Engineer: The target is a bacterial DUF1993 domain-containing protein: MKNQKIIELQNIFSSRLDTLSHLLDVAEGHFADHLEALLDLRIAPDMLPFSTQIAFVCNQPRNFALWCLGEASNNLDPNVTSLVEARSHISSTKKLLTTINVTDSKLLELKRIDLEEGLYLEISGLCYVNDFLMPNFYFHITTAYNILRMAGAPIGKRDFMIHLVPFVKHQSNT
The starting nanobody, numbered sequentially, is: QVQLVESGGGLVQAEGSLRLSCLVSGDIPIIMGMGWYRQAPGKQREFVARIFSTGRLKYADSVRGRFTISKDNSKKTLYLQMGSLQPEDTAVYYCRLESSKVYWGQGTQVTVSS

Predicted structure:
Amino acid sequence: MKNQKIIELQNIFSSRLDTLSHLLDVAEGHFADHLEALLDLRIAPDMLPFSTQIAFVCNQPRNFALWCLGEASNNLDPNVTSLVEARSHISSTKKLLTTINVTDSKLLELKRIDLEEGLYLEISGLCYVNDFLMPNFYFHITTAYNILRMAGAPIGKRDFMIHLVPFVKHQSNT
Amino acid sequence: QVQLVESGGGLVQAEGSLRLSCLVSGDIPIIMGMGWYRQAPGKQREFVARIFSTGRLKYADSVRGRFTISKDNSKKTLYLQMGSLQPEDTAVYYCRLESSKVYWGQGTQVTVSS
Repeated sequence: MKNQKIIELQNIFSSRLDTLSHLLDVAEGHFADHLEALLDLRIAPDMLPFSTQIAFVCNQPRNFALWCLGEASNNLDPNVTSLVEARSHISSTKKLLTTINVTDSKLLELKRIDLEEGLYLEISGLCYVNDFLMPNFYFHITTAYNILRMAGAPIGKRDFMIHLVPFVKHQSNT
Repeated sequence: QVQLVESGGGLVQAEGSLRLSCLVSGDIPIIMGMGWYRQAPGKQREFVARIFSTGRLKYADSVRGRFTISKDNSKKTLYLQMGSLQPEDTAVYYCRLESSKVYWGQGTQVTVSS
């Protein structure tokens, strides 16, 4: 049975979690004297703080892995109080991704997603990943990036695209 | 170029009240939070109160219920209303601004006599 699509998804999730880890390394260095202020910082009053953005990034690959393991969705505590805790969430989520052992047929299964007020979605596993998990994943990584940039962290698009850096080449003077 | 100037300190009797002010001037790209710290003679500087960018407040246990932090954005001023003052509140009070960098004021003396 083929599992190449599952492996590709594992690699994408893990790679972008490494991007988040890189952003946290820069944040810790730059905001060392006022990390608590950073953790509470938001783009807008009705948006989630930086600390919770990290938890919500991790929730997407976490719930993907749990679904592959036949387990119910289980979100992390949104009240993240330190970068140590944030890094622990990233590390445990990456480890959980390595335990996935299903074939690509998993993506044909139906996934029920419960919403507020008794509403729910029922969609294919492929749709669950492409239309629910992945958009949420990038939304929260980008929001975390933008909070850091707004606060004055020395980051740019290269830091967000850090997974491509090993492939960068210089043009020869030949 | 950012300056923080504290005022409102002085000598007050125990159980009295004071209101400290911190005027912020200069070009500040973002305010992530503001707060008050204090340092008694021979002791380390300690946290008193903070107001976060969202308006959320935090107080040291020793001042909770007696002190109130607030700000007036139109006047670019941070306040500390201090009530039920005790001799152990005697200290130099410093304003702190959390932006991309951390900035400190020069401090204002508060002396509470018994």

Analyst: Every structure and binding outcome here comes from computation, not measurement.

Engineer: What does F52V+R56E+V102F do? Binder F52 rests against target E36, A37 and D40, R56 forms a salt bridge with target D40, and V102 touches target H34.

Analyst: It is a large predicted loss, with no reliable pose, so the start remains the working design. Glutamate probably repels target D40, though the other mutations may contribute.

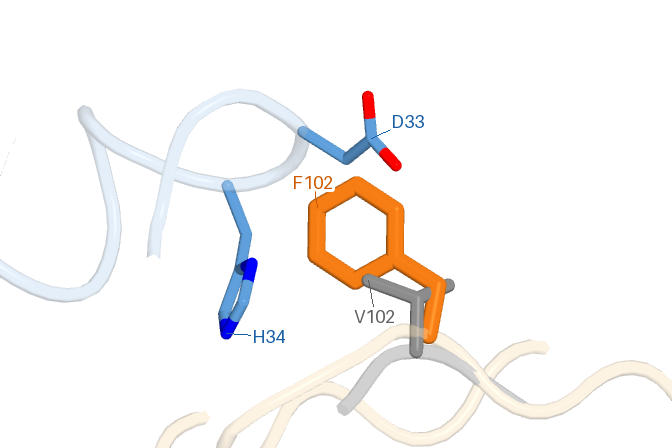
V102F is overlaid on the earlier pose beside target D33 and H34, with the old side chain gray, the new orange and the target blue. Dashes in these pictures mark polar contacts in a single prediction; only those that persist from model to model count as bonds in the text.

Engineer: And E98A+S100R? In the binder's CDR3, E98 contacts target H34 and A37, and S100 hydrogen-bonds to target H30.

Analyst: The pair is predicted to be harmful. Alanine keeps only target H34, while arginine bonds to the backbone of target M150 and lies against A151 and G152. These contacts apparently don't make up for those lost.

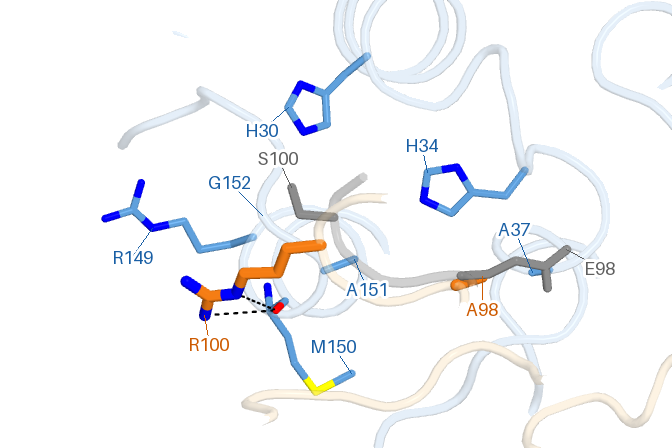
E98A+S100R is shown with target H30, H34, A37 and M150.

Engineer: What about T54S+S99A? Binder T54 hydrogen-bonds to target D40 and touches target R42, while S99 bonds through its backbone to target H34.

Analyst: This is a predicted gain and becomes the working design. Both bonds survive, since serine keeps a hydroxyl and a backbone bond needs no particular side chain. Packing against target R42 goes, as does binder I30's contact with target A151, so the contacts don't explain the gain.

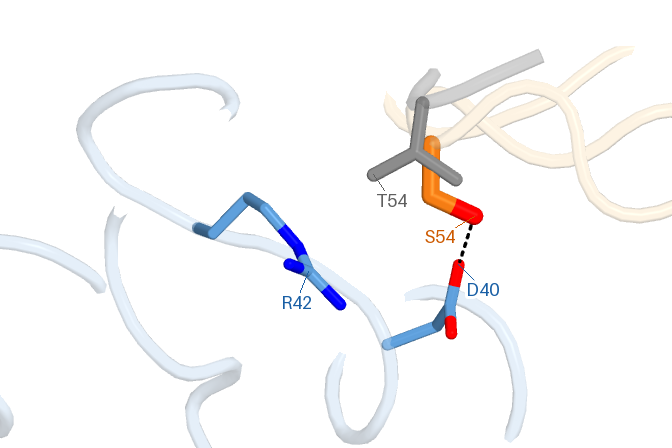
T54S is shown with target D40 and R42.

Engineer: How does S53G+S54P fare? Binder S53 grazes target D40 and L41, and S54 bonds to D40.

Analyst: It is computed to be strongly unfavorable. Glycine only brushes target D40, and proline loses the hydrogen bond. Beyond the missing hydroxyl, the pair may reshape CDR2.

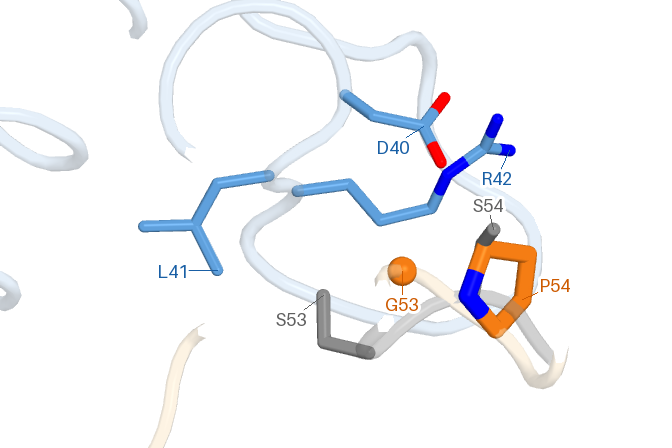
S53G+S54P appears beside target D40, L41 and R42.

Engineer: And I30M+K58R? Binder I30 touches target M150, and K58 pairs with target E36.

Analyst: The mutant is predicted to be harmless, but no better, and isn't kept. Methionine also reaches target L41, and arginine packs against E36 while preserving the salt bridge. Both retain the old chemistry, which may explain the tie.

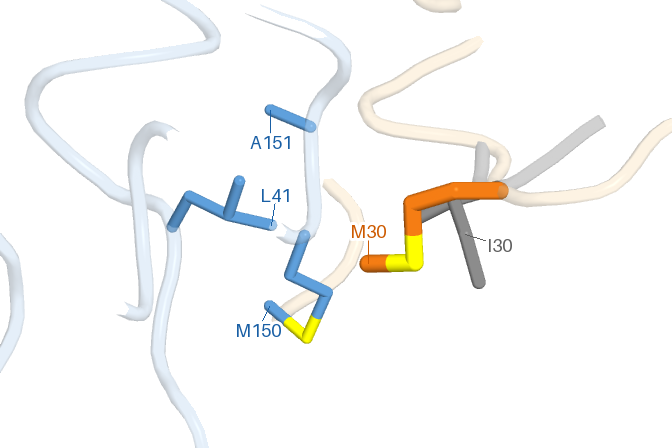
I30M is drawn with target L41, M150 and A151.

Engineer: What of R50K+R56N? These binder arginines form salt bridges with target E36 and D40, respectively.

Analyst: Together they are predicted to be helpful, and both enter the working design. Lysine keeps the bridge to E36, while asparagine makes a neutral hydrogen bond to D40. The shorter side chains may fit better, but neither is tested alone.

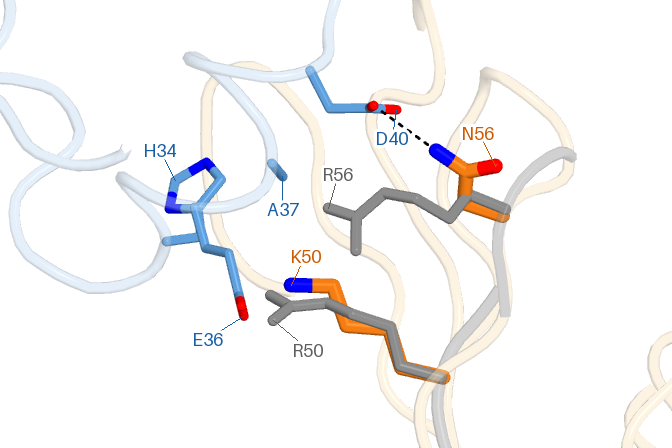
R50K+R56N is shown with target E36, A37 and D40.

Engineer: Then K50S+K101P? Binder K50 holds that bridge to target E36, and K101 skims target H34.

Analyst: The predicted loss is large, and no dependable pose emerges. Serine can't supply the charge, and proline may distort CDR3. Either could be responsible.

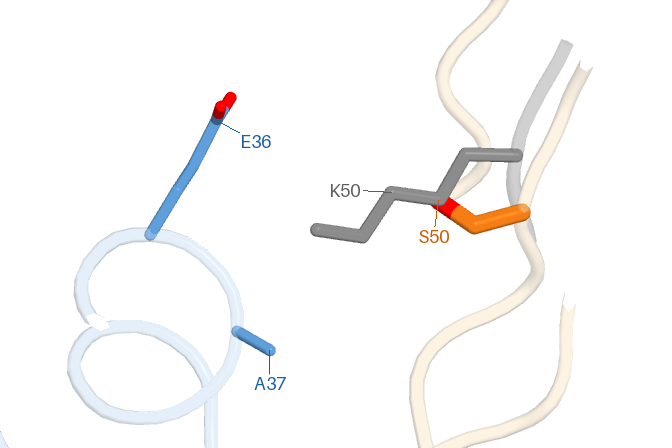
K50S appears near target E36 and A37.

Engineer: How about R96Q+V102S? Binder R96 hydrogen-bonds to the backbone of target D33, and V102 sits against target H34.

Analyst: This is predicted to be very harmful. Both new residues merely graze H34, and the D33 bond disappears. Binder E98 gains a bond to H34, but M32 and A99 lose their contacts there, and K50 loses its bridge. That suggests the fit shifts well beyond the mutated sites.

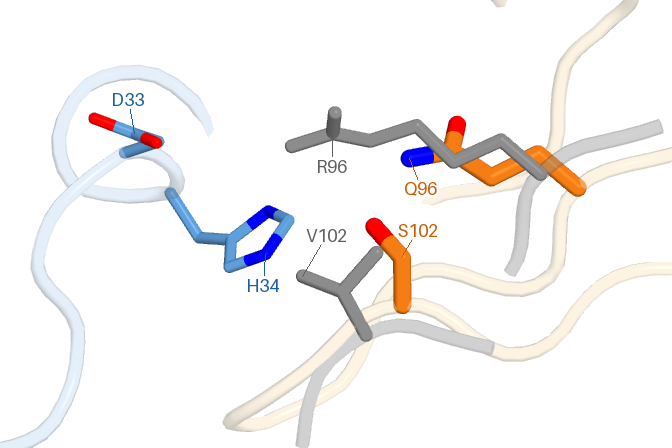
R96Q+V102S is drawn beside target D33 and H34.

Engineer: And S54R+K101E+V102L? Binder S54 bonds to target D40, while K101 brushes target H34 and V102 packs against it.

Analyst: The trio is computed to be highly unfavorable. Leucine touches target D33 and H34, but arginine lands near the positive target R42. Binder F52 and N56 lose their D40 contacts, and K50 its bridge. Charge repulsion plausibly displaces CDR2, though it isn't isolated here.

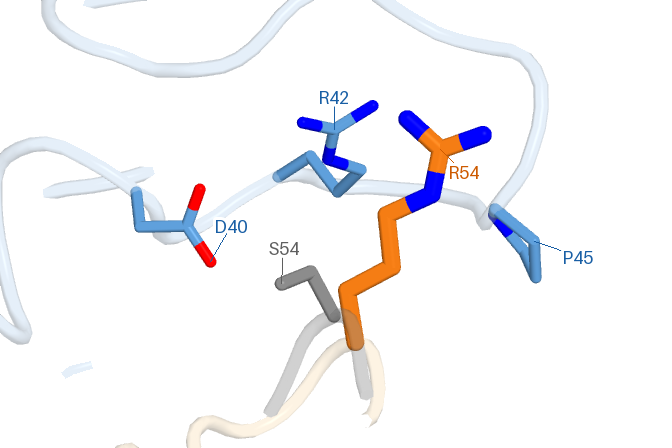
S54R is shown with target D40, R42 and P45.

Engineer: What happens with M32F+K50R? Binder M32 nestles among target F31, H34, A37, L38, L41 and A151, and K50 pairs with target E36.

Analyst: A large predicted loss follows, without a trustworthy pose. Earlier designs accommodate R50, so suspicion falls on phenylalanine, whose rigid ring may not fit this mostly hydrophobic pocket.

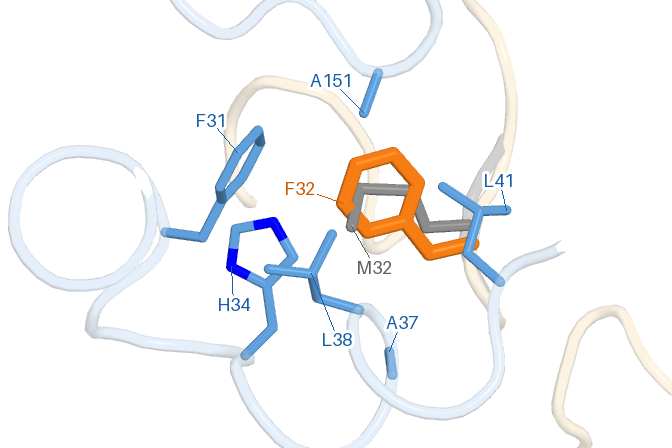
M32F is drawn among target F31, H34, A37, L38, L41 and A151.

Engineer: And E98S+S100A? Binder E98 leans on target H34, and S100 bonds to target H30.

Analyst: It is predicted to be severely harmful, and the binder's placement becomes uncertain. Alanine lacks the hydroxyl for H30, and serine may be too short to cover H34.

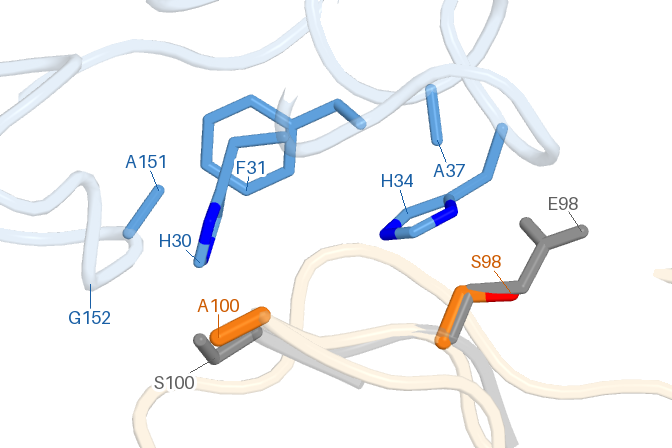
E98S+S100A appears with target H30, H34 and G152.

Engineer: What about F52N+K58Y? Binder F52 lies across target E36, A37 and D40, and K58 packs and pairs with E36.

Analyst: That is computed to be unfavorable. Asparagine scarcely reaches D40, and tyrosine makes no stable contact. Binder S54 and N56 lose their D40 bonds, with S54 turning to target R42. Losing the ring's packing and the lysine's charge probably loosens this region.

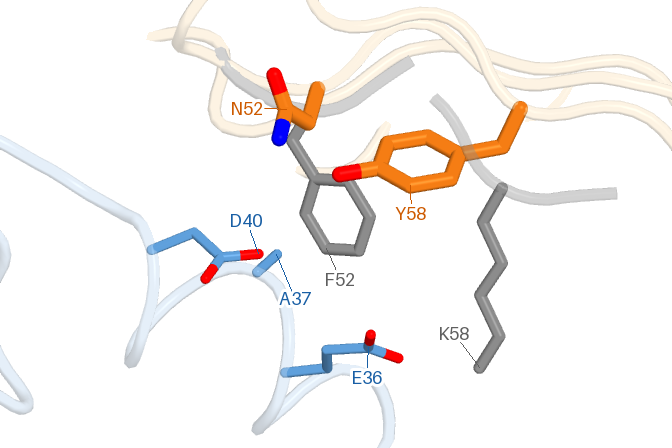
F52N+K58Y is shown with target E36, A37 and D40.

Engineer: And F52L+K58Y+R96K? It starts from those same contacts, plus binder R96's bond to the backbone of target D33.

Analyst: It too is a predicted loss. Leucine keeps the ring's three partners and tyrosine hydrogen-bonds to target E36, but K96 only skims D33. The missing salt bridge or backbone bond seems the likelier cause.

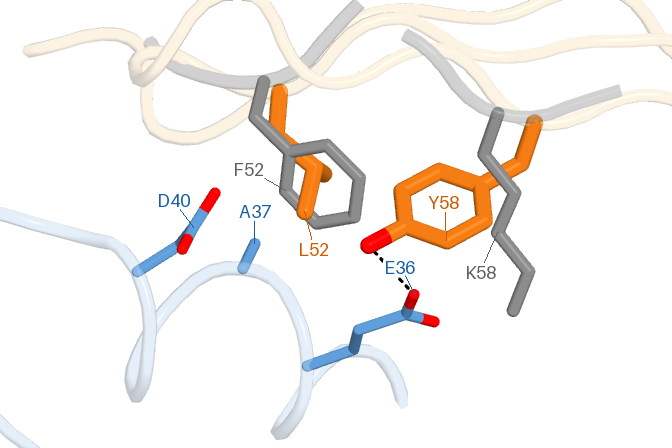
F52L+K58Y is drawn beside target E36, A37 and D40.

Engineer: How does M32L+S54T do? Binder M32 fills the pocket around target L38, and S54 bonds to target D40.

Analyst: The pair is predicted to be harmful. Leucine keeps every pocket contact except target H34. Threonine retains its bond and packs against target D40 and R42, but binder N56 loses its D40 bond, perhaps crowded by the added methyl.

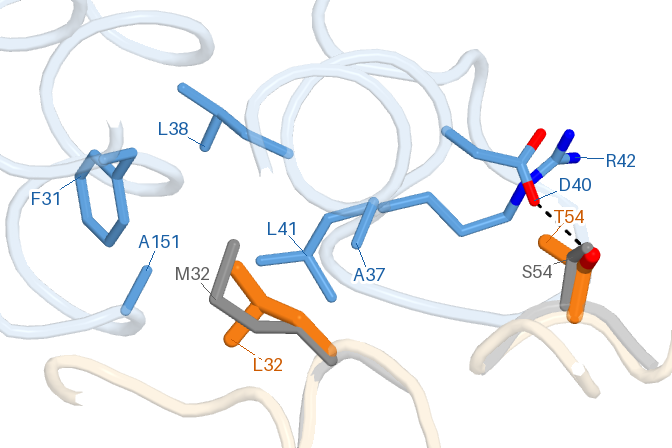
M32L+S54T appears with target F31, L38, D40, L41 and R42.

Engineer: And M32L+G33A+N56R? Binder M32 occupies that pocket, G33 has no stable target contact, and N56 bonds to target D40.

Analyst: This is computed to be favorable and becomes the working design. Leucine makes the same contacts as in the previous mutant, and alanine grazes target A37. Arginine bridges both target E36 and D40, while binder K50 gives up its bridge. The double pairing may drive the gain, but no mutation is isolated, and leucine appears in both a loss and a gain.

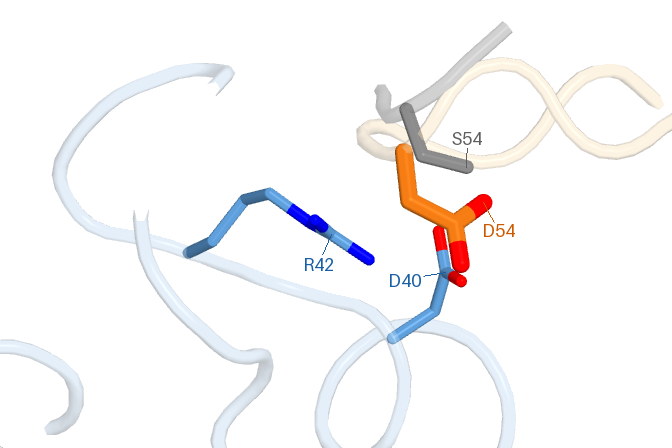
S54D is overlaid on the earlier pose beside target D40 and R42.

Engineer: Just before that mutant, with M32 and N56 still in the working design, comes K50Y+S54D+R96H. Those binder positions bond to target E36, D40 and the D33 backbone, respectively. How does it fare?

Analyst: It is a large predicted loss with no reliable pose. Aspartate probably repels D40, and the other two bonds may also fail. It is discarded, so M32L+G33A+N56R builds on the unchanged working design and is carried forward.

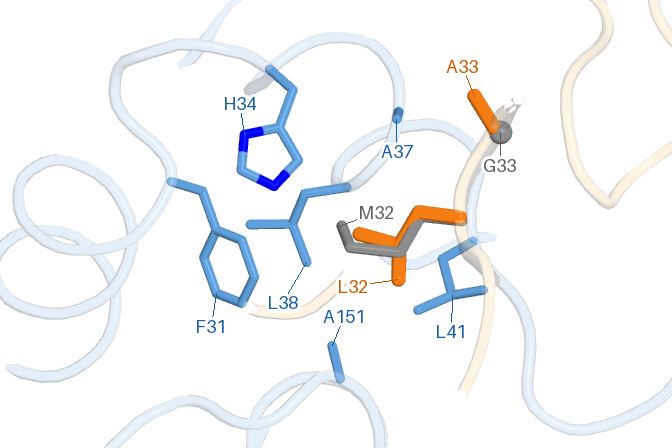
M32L+G33A is drawn among target F31, A37, L38, L41 and A151.

Engineer: From there, what about L32A+F52A+S100D? Binder L32 fills the pocket, F52 covers target E36, A37 and D40, and S100 bonds to target H30 and the G152 backbone.

Analyst: It is predicted to be very harmful, leaving no credible pose. Two alanines likely remove much of the packing, and aspartate may fit poorly in serine's place.

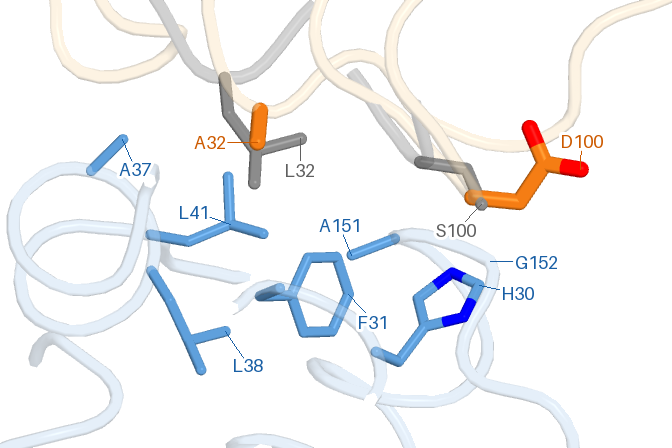
L32A+S100D is shown with target H30, F31, L38 and G152.

Engineer: And I30V+L32E+R56Q? Binder I30 brushes target M150, L32 sits in the pocket, and R56 bridges target E36 and D40.

Analyst: The predicted loss is large, and the pose is unresolved. Burying a charge among hydrophobic residues is probably costly, and glutamine cannot form salt bridges.

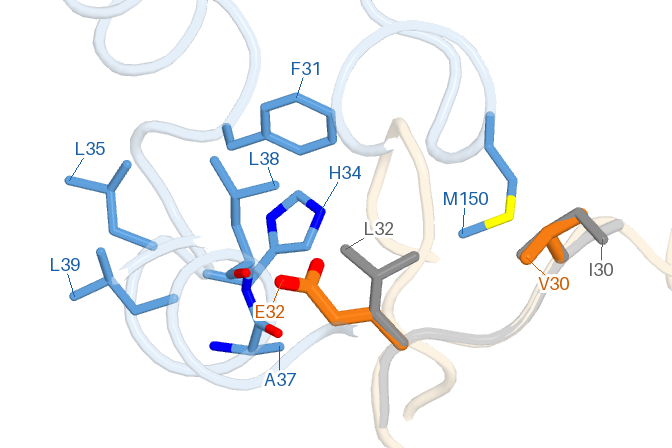
I30V+L32E is overlaid on the earlier pose near target F31, A37, L38 and M150.

Engineer: Which design is best overall?

Analyst: M32L+G33A+R50K+T54S+S99A, a large predicted gain over the start. Its sequence is: QVQLVESGGGLVQAEGSLRLSCLVSGDIPIILAMGWYRQAPGKQREFVAKIFSSGRLKYADSVRGRFTISKDNSKKTLYLQMGSLQPEDTAVYYCRLEASKVYWGQGTQVTVSS

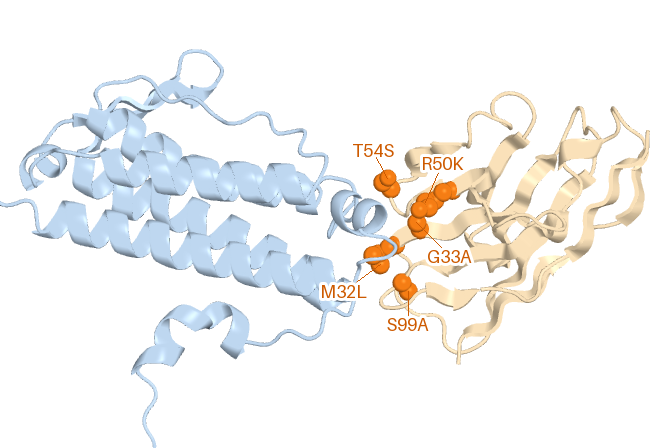
The final complex shows the target in pale blue and the binder in pale orange, with side chains changed from the start as orange spheres.

Engineer: What does this target want from a binder?

Analyst: The predictions favor leucine or methionine at binder position 32, in the pocket of target F31, A37, L38, L41 and A151. At the target's acidic E36 and D40, they favor a hydrophobic F52, a small hydroxyl at 54 and positive side chains, here R56 and K58, though N56 serves alongside K50. In CDR3, they favor R96 bonding to the backbone of target D33, S100 bonding to target H30, and E98, V102 and the backbone of 99 around target H34.

They disfavor acids facing target D40, arginine at 54, proline at 54 or 101, and a tiny, charged or aromatic residue at 32. Because every mutant combines mutations, each of these preferences is an inference.